Engineer: The target is LigA from Nocardioidaceae, possibly a single domain of it: MALAVGCPRCATPVASIGAGGTRSCPEHGVVTPLWHTDVASYEDLVQVLSLAGDVPTYVPWPIESGWSIADLAVVGDEGKGAATLVTVTGVTPDDGQVEMTVVTEEAGVGLGARCARTEGPDPGIDACTGPPTTRVRVGGQLVPLWPITQWTNGAEEWERSVMVGEAAGRWLWLVFRPATAMLTLQDGWHLRQVGDLGVQMVELPFGGPGGSWSNSP

The starting nanobody is: EVQLVESGGGVVQPGRSLRLSCAASGFTFSSYHMHWVRQAPGKGLEWIGNIYKRGYTKYNPSLKSLVTISRDDSTNTLYLQMNSLRAEDTAIYYCARSRGVFIRNLENFDSWGKGTLVTVSS

Here is the predicted structure of the unmutated complex.
């Protein structure tokens, strides 16, 4: 098992408490543990899918030539998933190294807000109100998305672009870094569940630097 | 058939507390997020707060110190505890359910109860 255990909301190590494998974060109390790859691989993806249960693992589709899956994580325990994370990365002439992180999560988990560098665990009470700014196709549905513009810890608005919506009853976060990275996706891109790829799953490209979301600010 | 039935309303003196219940039937209660909404005389609908299926709550900021929402999945019951009641809390109180995570898009609440009247009066 190559997945490291941690807190979904911060980089502080978790401790086991009691005999039942309960995990506690010094800053966040009892948490559903985060399982995070060291170096993302097909084997790690299989473990993520197993721990995710009913929570989908989304990947942008198609993955552009020269792009790869650089990071994977799942929040879950005892066969019950609460969130999944996929980071894809590539290199562009204009921006250098770029990344897109996709998080889908139950309310209260806080992995999306961590990746987005926003106050959490959930989007603010007034988020996702009014007309959406864009939409993304997720399987057979067109999912409305809203930007998040309230950053924490001195984050700069051009460092990332954050979109949030709801897919399959869960928060859906798209975090692009730098903010212009979303311009590198072709028209017609969409999100697919990795579990629905069939034989294409074994051909997924892995590589590149891990997601920046896990670094302390 | 999906049913949500509120109870516990009535006339109450200012400063007192009141607990409302919402009995749910006809669906898997533990799979749904639950909400309380109220409508004062002559006013529009006002979202009070919710409790997600995993137990996390969110509250309207104007009310958060005055209310507490809880659920009991073993009895399929949603609760609203209201404290320090004031005349402006006079309203019909509704419970509603949702599948999604959005909390203020009342259009997305797919089933509503018929409401229970709370009158705060001397």
């Amino acid at each position: 098992m190559a997945l490291a255990v941690g807190c979904p909301r911060c980089a502080t190590p978790v401790a086991s408490i009691g005999a039942g494998g309960t995990r506690s974060c010094p800053e966040h109390g009892v948490v559903t543990p985060l399982w995070h790859t060291d170096v993302a691989s097909y084997e790690d993806l299989v473990q993520v899918l197993s721990l995710a249960g009913d929570v989908p693992t989304y990947v942008p589709w198609p993955i552009e030539s020269g792009w790869s899956i650089a990071d994977l994580a799942v929040v879950g325990d005892e066969g019950k998933g609460a969130a999944t994370l996929v980071t894809v990365t590539g290199v562009t002439p204009d921006d250098g190294q770029v990344e897109m992180t996709v998080v889908t999560e139950e309310a209260g988990v806080g992995l999306g807000a961590r990746c987005a560098r926003t106050e959490g665990p959930d989007p603010g009470i007034d988020a996702c109100t009014g007309p959406p700014t864009t939409r993304v196709r997720v399987g057979g549905q067109l999912v409305p998305l809203w930007p998040i513009t309230q950053w924490t810890n001195g984050a700069e608005e051009w460092e990332r672009s954050v979109m949030v919506g709801e897919a399959a009853g869960r928060w859906l976060w798209l975090v692009f870094r730098p903010a212009t990275a979303m311009l590198t996706l072709q028209d017609g891109w969409h999100l697919r569940q990795v579990g629905d790829l069939g034989v294409q799953m074994v051909e997924l490209p892995f590589g590149g630097p891990g997601g920046s979301w896990s670094n302390s600010p | 058939e999906v049913q949500l039935v509120e109870s516990g309303g009535g006339v109450v003196q200012p400063g007192r507390s009141l607990r409302l219940s919402c009995a749910a039937s006809g669906f898997t209660f533990s799979s749904y997020h639950m909400h309380w909404v109220r409508q004062a005389p002559g006013k529009g609908l006002e979202w009070i707060g919710n409790i997600y299926k995993r137990g996390y709550t969110k509250y309207n900021p104007s009310l958060k110190s005055l209310v507490t929402i809880s659920r009991d999945d073993s009895t399929n019951t949603l609760y609203l505890q209201m404290n320090s009641l004031r005349a402006e809390d006079t309203a019909i109180y509704y419970c509603a359910r949702s599948r999604g995570v959005f909390i203020r898009n009342l259009e997305n609440f797919d089933s509503w109860g018929k409401g229970t009247l709370v009158t705060v009066s001397s």

How does it sit?

Analyst: All structures and binding effects here are computed predictions, not measurements. Numbering runs sequentially along each chain, without an antibody scheme.

In the binder's CDR2, Y52, R54 and Y56 rest on target loop residues A107, E106 and G108 respectively, and K58 forms a salt bridge with target D122. In CDR3, V101 lies against target E166, R170 and W171, and F102 against target C128, W146, G165, E166 and W171. Both make backbone hydrogen bonds to E166. Binder I103, R104 and framework P61 gather around target I125, with R104 also pairing with target D126.

Engineer: What does Y52R do in CDR2?

Analyst: It is predicted to bind far worse. Tyrosine rests on target A107, whereas the arginine candidate has no reliable pose. A flexible, charged chain may be a poor replacement for a ring against that small nonpolar residue.

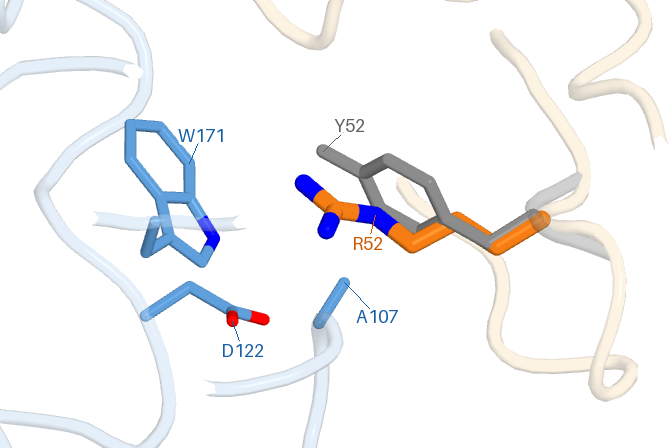
Y52R is overlaid on the earlier pose, with the old side chain gray, the new one orange, and target A107, D122 and W171 blue. Here and below, any dashes link polar atoms that lie close in one sampled model; only those that persist from model to model count as bonds in the text.

Engineer: And Y56N+F102D, one substitution in each loop?

Analyst: Predicted affinity decreases. N56 still meets target G108 and adds a hydrogen bond to target D122. D102 keeps its backbone bond but loses the ring's contacts with target C128, W146, G165 and W171, and puts a negative charge beside target E166. That plausibly outweighs new polar contacts elsewhere, though neither substitution is isolated.

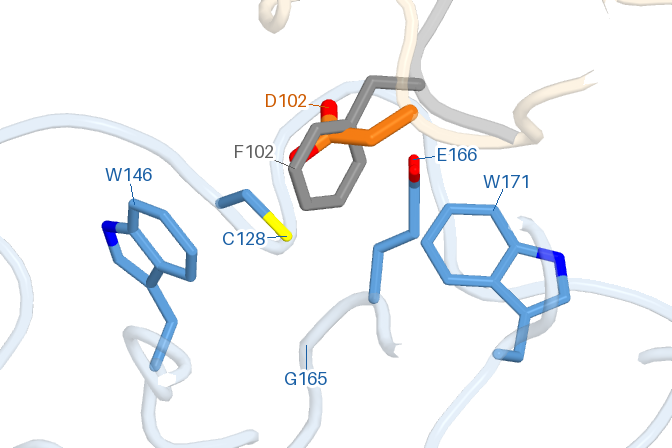
F102D is shown with target C128, W146, G165, E166 and W171.

Engineer: What about Y56Q alone?

Analyst: This candidate is predicted to bind better and becomes the best design so far. Glutamine lies against target G108 just as tyrosine does, so the contacts don't explain the gain. A slimmer polar side chain may suit this loop.

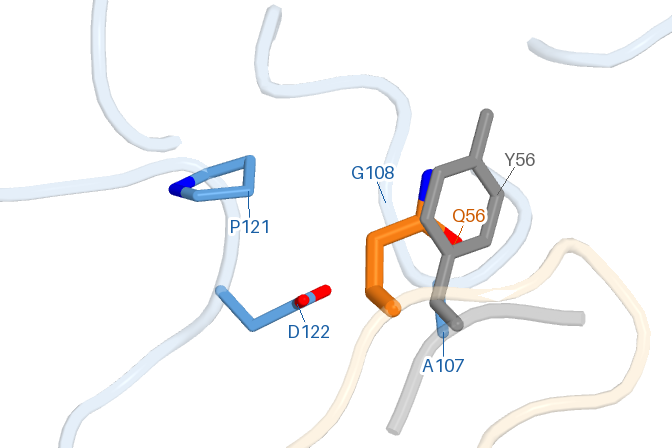
Y56Q is shown with target A107, G108, P121 and D122.

Engineer: With Q56 in place, how does Y59M+V101K fare?

Analyst: Computed binding goes down sharply, and no dependable pose emerges. Beforehand, Y59 in CDR2 only grazes target I125, while V101 fits against target E166, R170 and W171. Lysine's length and its charge near R170 could be the trouble, but Y59M may contribute.

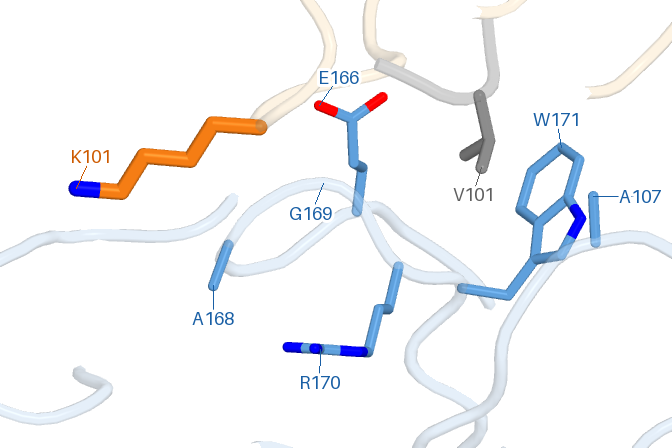
V101K is overlaid on the earlier pose near target A107, E166, R170 and W171.

Engineer: What happens with R54I in CDR2?

Analyst: It is predicted to be damaging. Arginine hydrogen-bonds to target T32 and leans on target E106, and isoleucine trades these for contact with target A107 and G108. The new packing apparently doesn't repay the loss.

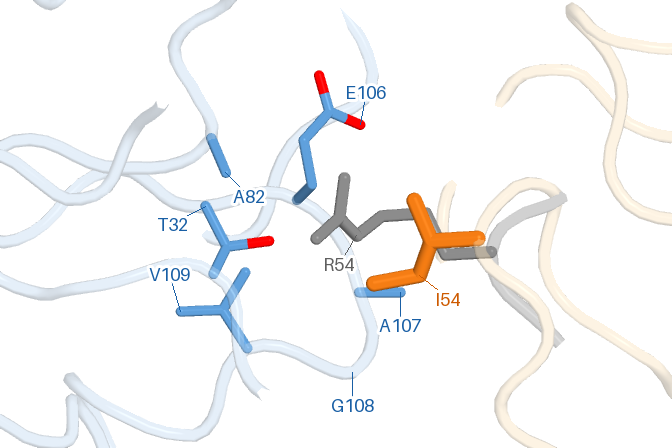
R54I is shown with target T32, E106, A107 and G108.

Engineer: And N105P in CDR3?

Analyst: Predicted affinity is about unchanged, so N105 stays. Neither side chain has a lasting contact with the target. Binder F102 loses its backbone bond to target E166, and binder R104 its contact with target I125, at no evident cost.

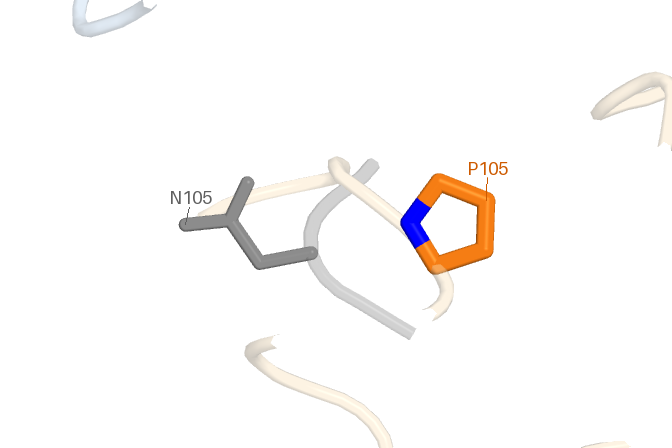
N105P is shown with no target residue close enough to draw.

Engineer: Suppose two arginines go, with R54A+R104I?

Analyst: That candidate is predicted to bind worse. A54 gives up target T32 and E106 and finds no steady replacement. I104 keeps target I125 and reaches target T129, but cannot form the salt bridge to target D126. Either loss could matter on this acidic surface.

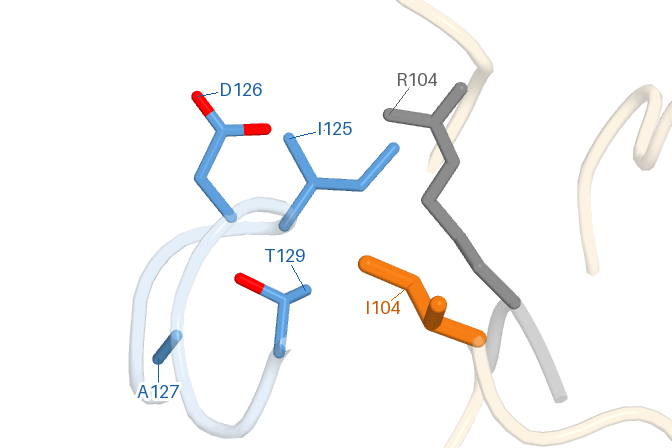
R104I is shown with target I125, D126, A127 and T129.

Engineer: How about N105L?

Analyst: Computed binding goes down. Like asparagine, leucine makes no steady contact with the target from this CDR3 position, so the contacts offer no explanation.

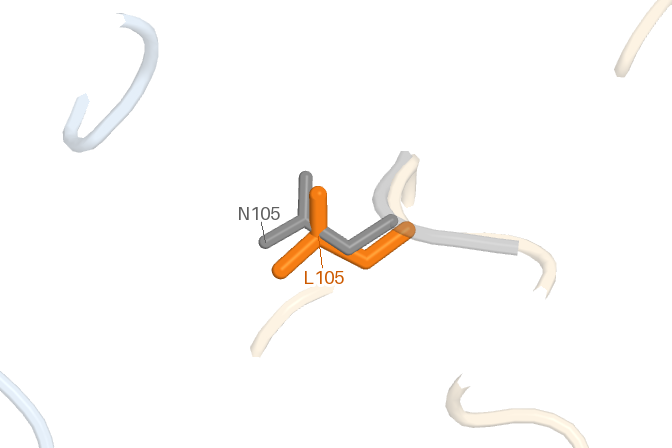
N105L is shown with no target residue within drawing range.

Engineer: What does R54I+K58Y do in CDR2?

Analyst: Predicted affinity increases, and both substitutions join Q56 in the best design so far. K58 in the preceding design hydrogen-bonds to the backbone of target P123. Y58 instead bonds to both the backbone and side chain of target D122, and lies against D122 and target I125. I54 exchanges target T32 and E106 for G108. Elsewhere, binder V101 gains target A107, and binder F102 loses its backbone bond to target E166.

Since R54I alone is unfavorable on the same background, the gain points to K58Y, probably because tyrosine supplies both a packing ring and a hydrogen-bonding hydroxyl.

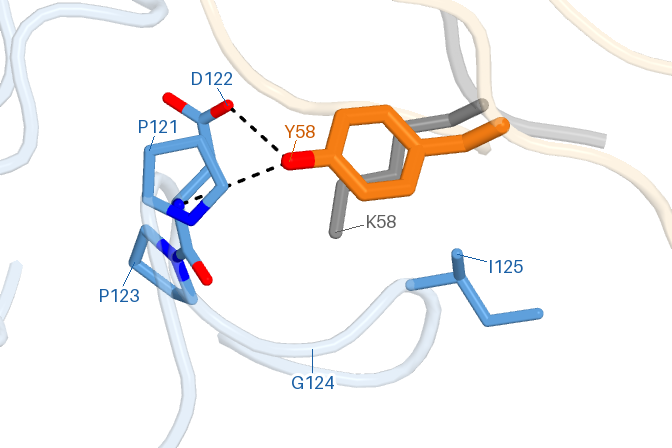
K58Y is shown with target P121, D122, P123, G124 and I125.

Engineer: From there, what about Y58F+V101L?

Analyst: The pair is predicted to be severely damaging, leaving no trustworthy pose. Phenylalanine lacks the hydroxyl for bonding to target D122, and leucine may fit poorly where valine meets target A107, E166, R170 and W171. Both changes look conservative, and their effects can't be separated.

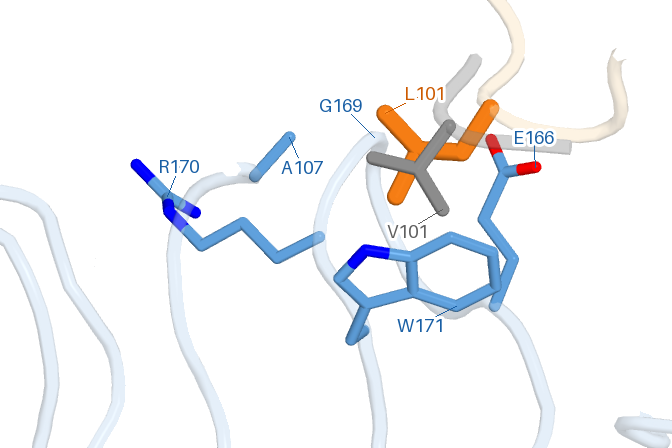
V101L is shown with target A107, E166, G169, R170 and W171.

Engineer: And I54Y+S98T?

Analyst: Computed binding holds about level, and neither is kept. Isoleucine rests on target G108, while Y54 merely brushes target A107. Position 98 in CDR3 has no steady target contact either way. Binder framework W47 loses target I125 and binder V101 loses target A107, with little net effect.

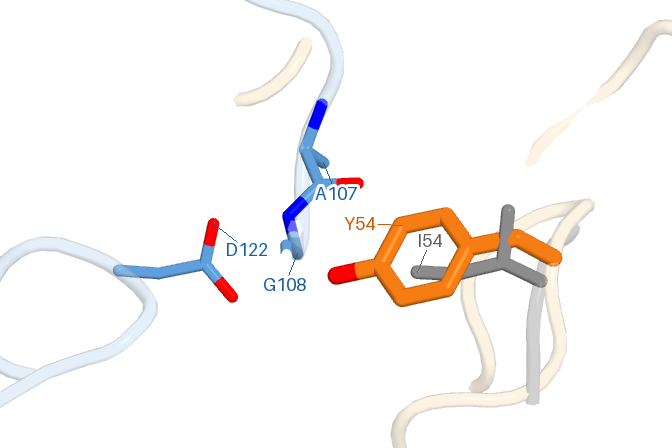
I54Y is shown with target A107, G108 and D122.

Engineer: Does shortening a CDR2 side chain with Q56N matter?

Analyst: It is predicted to be tolerated, without a gain, so Q56 stays. Glutamine now sits against target P121, whereas asparagine only skims target G108, P121 and D122. Binder Y58 also loses its bond to the D122 backbone. Close packing at position 56 seems dispensable.

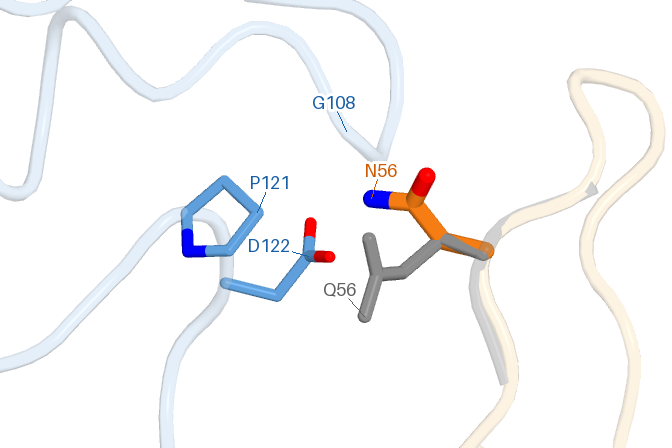
Q56N is shown with target G108, P121 and D122.

Engineer: What about removing a hydroxyl with Y52F?

Analyst: Predicted affinity stays much the same, and Y52 is retained. Both rings lie against target A107 and D122, suggesting that the ring does the work here and the hydroxyl adds little.

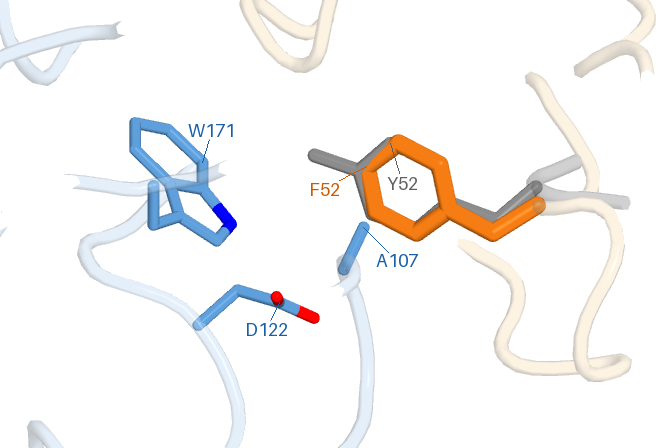
Y52F is shown with target A107, D122 and W171.

Engineer: How does I54N+V101Y come out?

Analyst: It is predicted to bind much worse. N54 swaps contact with target G108 for a hydrogen bond to the backbone of target A107. Y101 keeps valine's contacts and bonds to that backbone too, while binder K53 loses a salt bridge to target E106. That loss, or strain from the bulky ring, might be responsible, but the contacts don't clearly account for so large a drop.

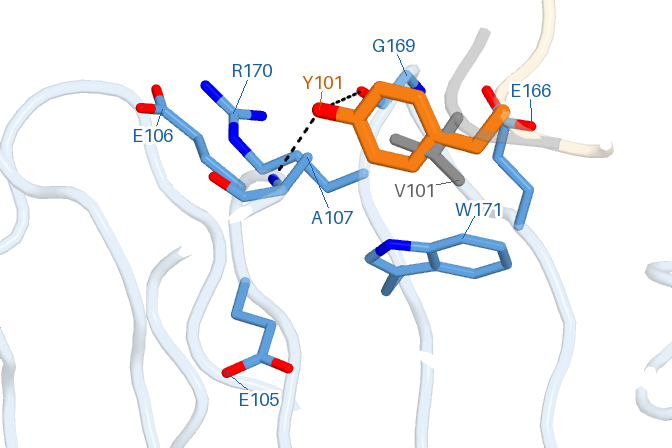
V101Y is shown with target E106, A107, E166, R170 and W171.

Engineer: And Y52V?

Analyst: Predicted affinity decreases. Valine keeps target A107 but no longer reaches target D122, and the pose shifts. Despite some new contacts, binder W47 and Y58 both leave target I125, and Y58 loses its bond to the D122 backbone. Taken with the arginine and phenylalanine candidates, this suggests that an aromatic ring at 52 helps seat CDR2.

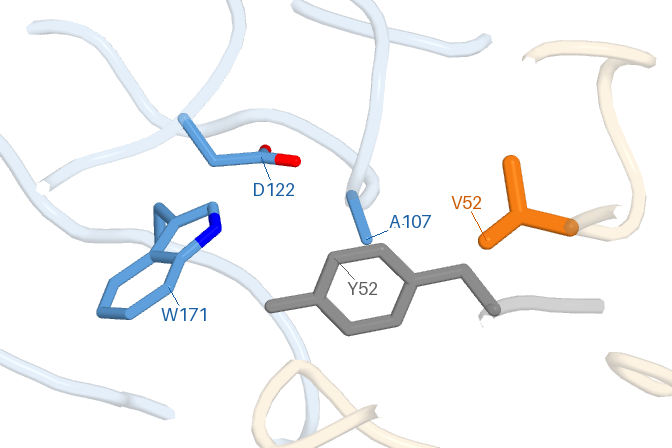
Y52V is shown with target A107, D122 and W171.

Engineer: What does Q56M do?

Analyst: Computed binding is essentially unchanged, so glutamine remains. Methionine keeps target P121 and adds target G108, which binder I54 lets go, while binder I103 gains target W171. Position 56 apparently doesn't require an amide.

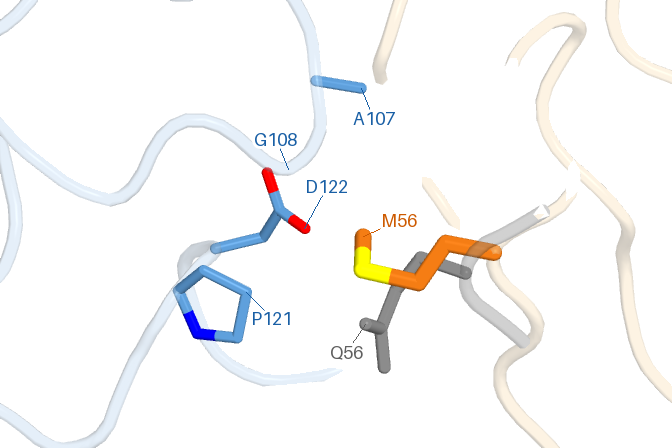
Q56M is shown with target A107, G108, P121 and D122.

Engineer: How about K53R+N105P, in CDR2 and CDR3?

Analyst: The pair is predicted to be advantageous, and both are carried forward. R53 preserves lysine's salt bridge to target E106, and P105, like asparagine, has no steady target contact. Binder I54 gains target V109, and binder R104 moves its packing from target I125 to T129. Arginine may pair with the acid more favorably, or proline may stiffen CDR3. N105P alone is neutral in an earlier design, but neither substitution is isolated in this one.

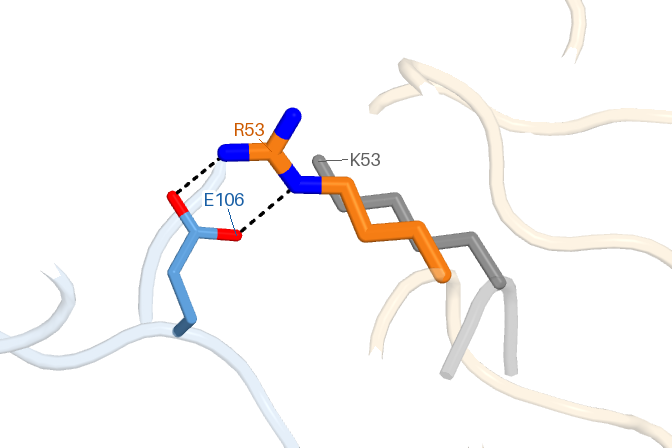
K53R is shown with target E106.

Engineer: Which design is best overall?

Analyst: The one carrying K53R+R54I+Y56Q+K58Y+N105P, which is predicted to bind far better than the start and has a confidently modelled interface. Its sequence is: EVQLVESGGGVVQPGRSLRLSCAASGFTFSSYHMHWVRQAPGKGLEWIGNIYRIGQTYYNPSLKSLVTISRDDSTNTLYLQMNSLRAEDTAIYYCARSRGVFIRPLENFDSWGKGTLVTVSS

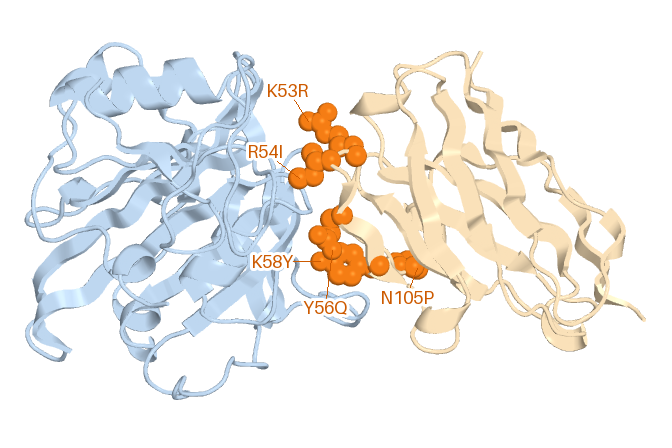
The whole final complex shows the target in pale blue, the binder in pale orange, and side chains that differ from the start as orange spheres.

Engineer: So what does this target want from a binder?

Analyst: The predictions favor well-fitted packing flanked by partners for the target's acidic residues. In CDR2, that means tyrosine or phenylalanine at 52 against target A107, a positive side chain at 53 for target E106, and tyrosine at 58 to hydrogen-bond with target D122 and cover I125. Position 56 is more permissive: glutamine is preferred to tyrosine, and asparagine or methionine does about as well as glutamine. Isoleucine at 54 lies along target A107, G108 and V109, but replacing arginine there pays off only in company with Y58.

In CDR3, they favor keeping compact V101 against target E166, R170 and W171, aromatic F102 against target C128, W146 and W171, and positive R104 opposite target D126. Binder I103 and framework W47 and P61 supply nonpolar contact around target I125. Proline suits position 105, where leucine does not.

They argue against losing the ring at 52. They also caution against a larger residue at 101, an acid at 102 and loss of the charge at 104, although those warnings all come from paired substitutions.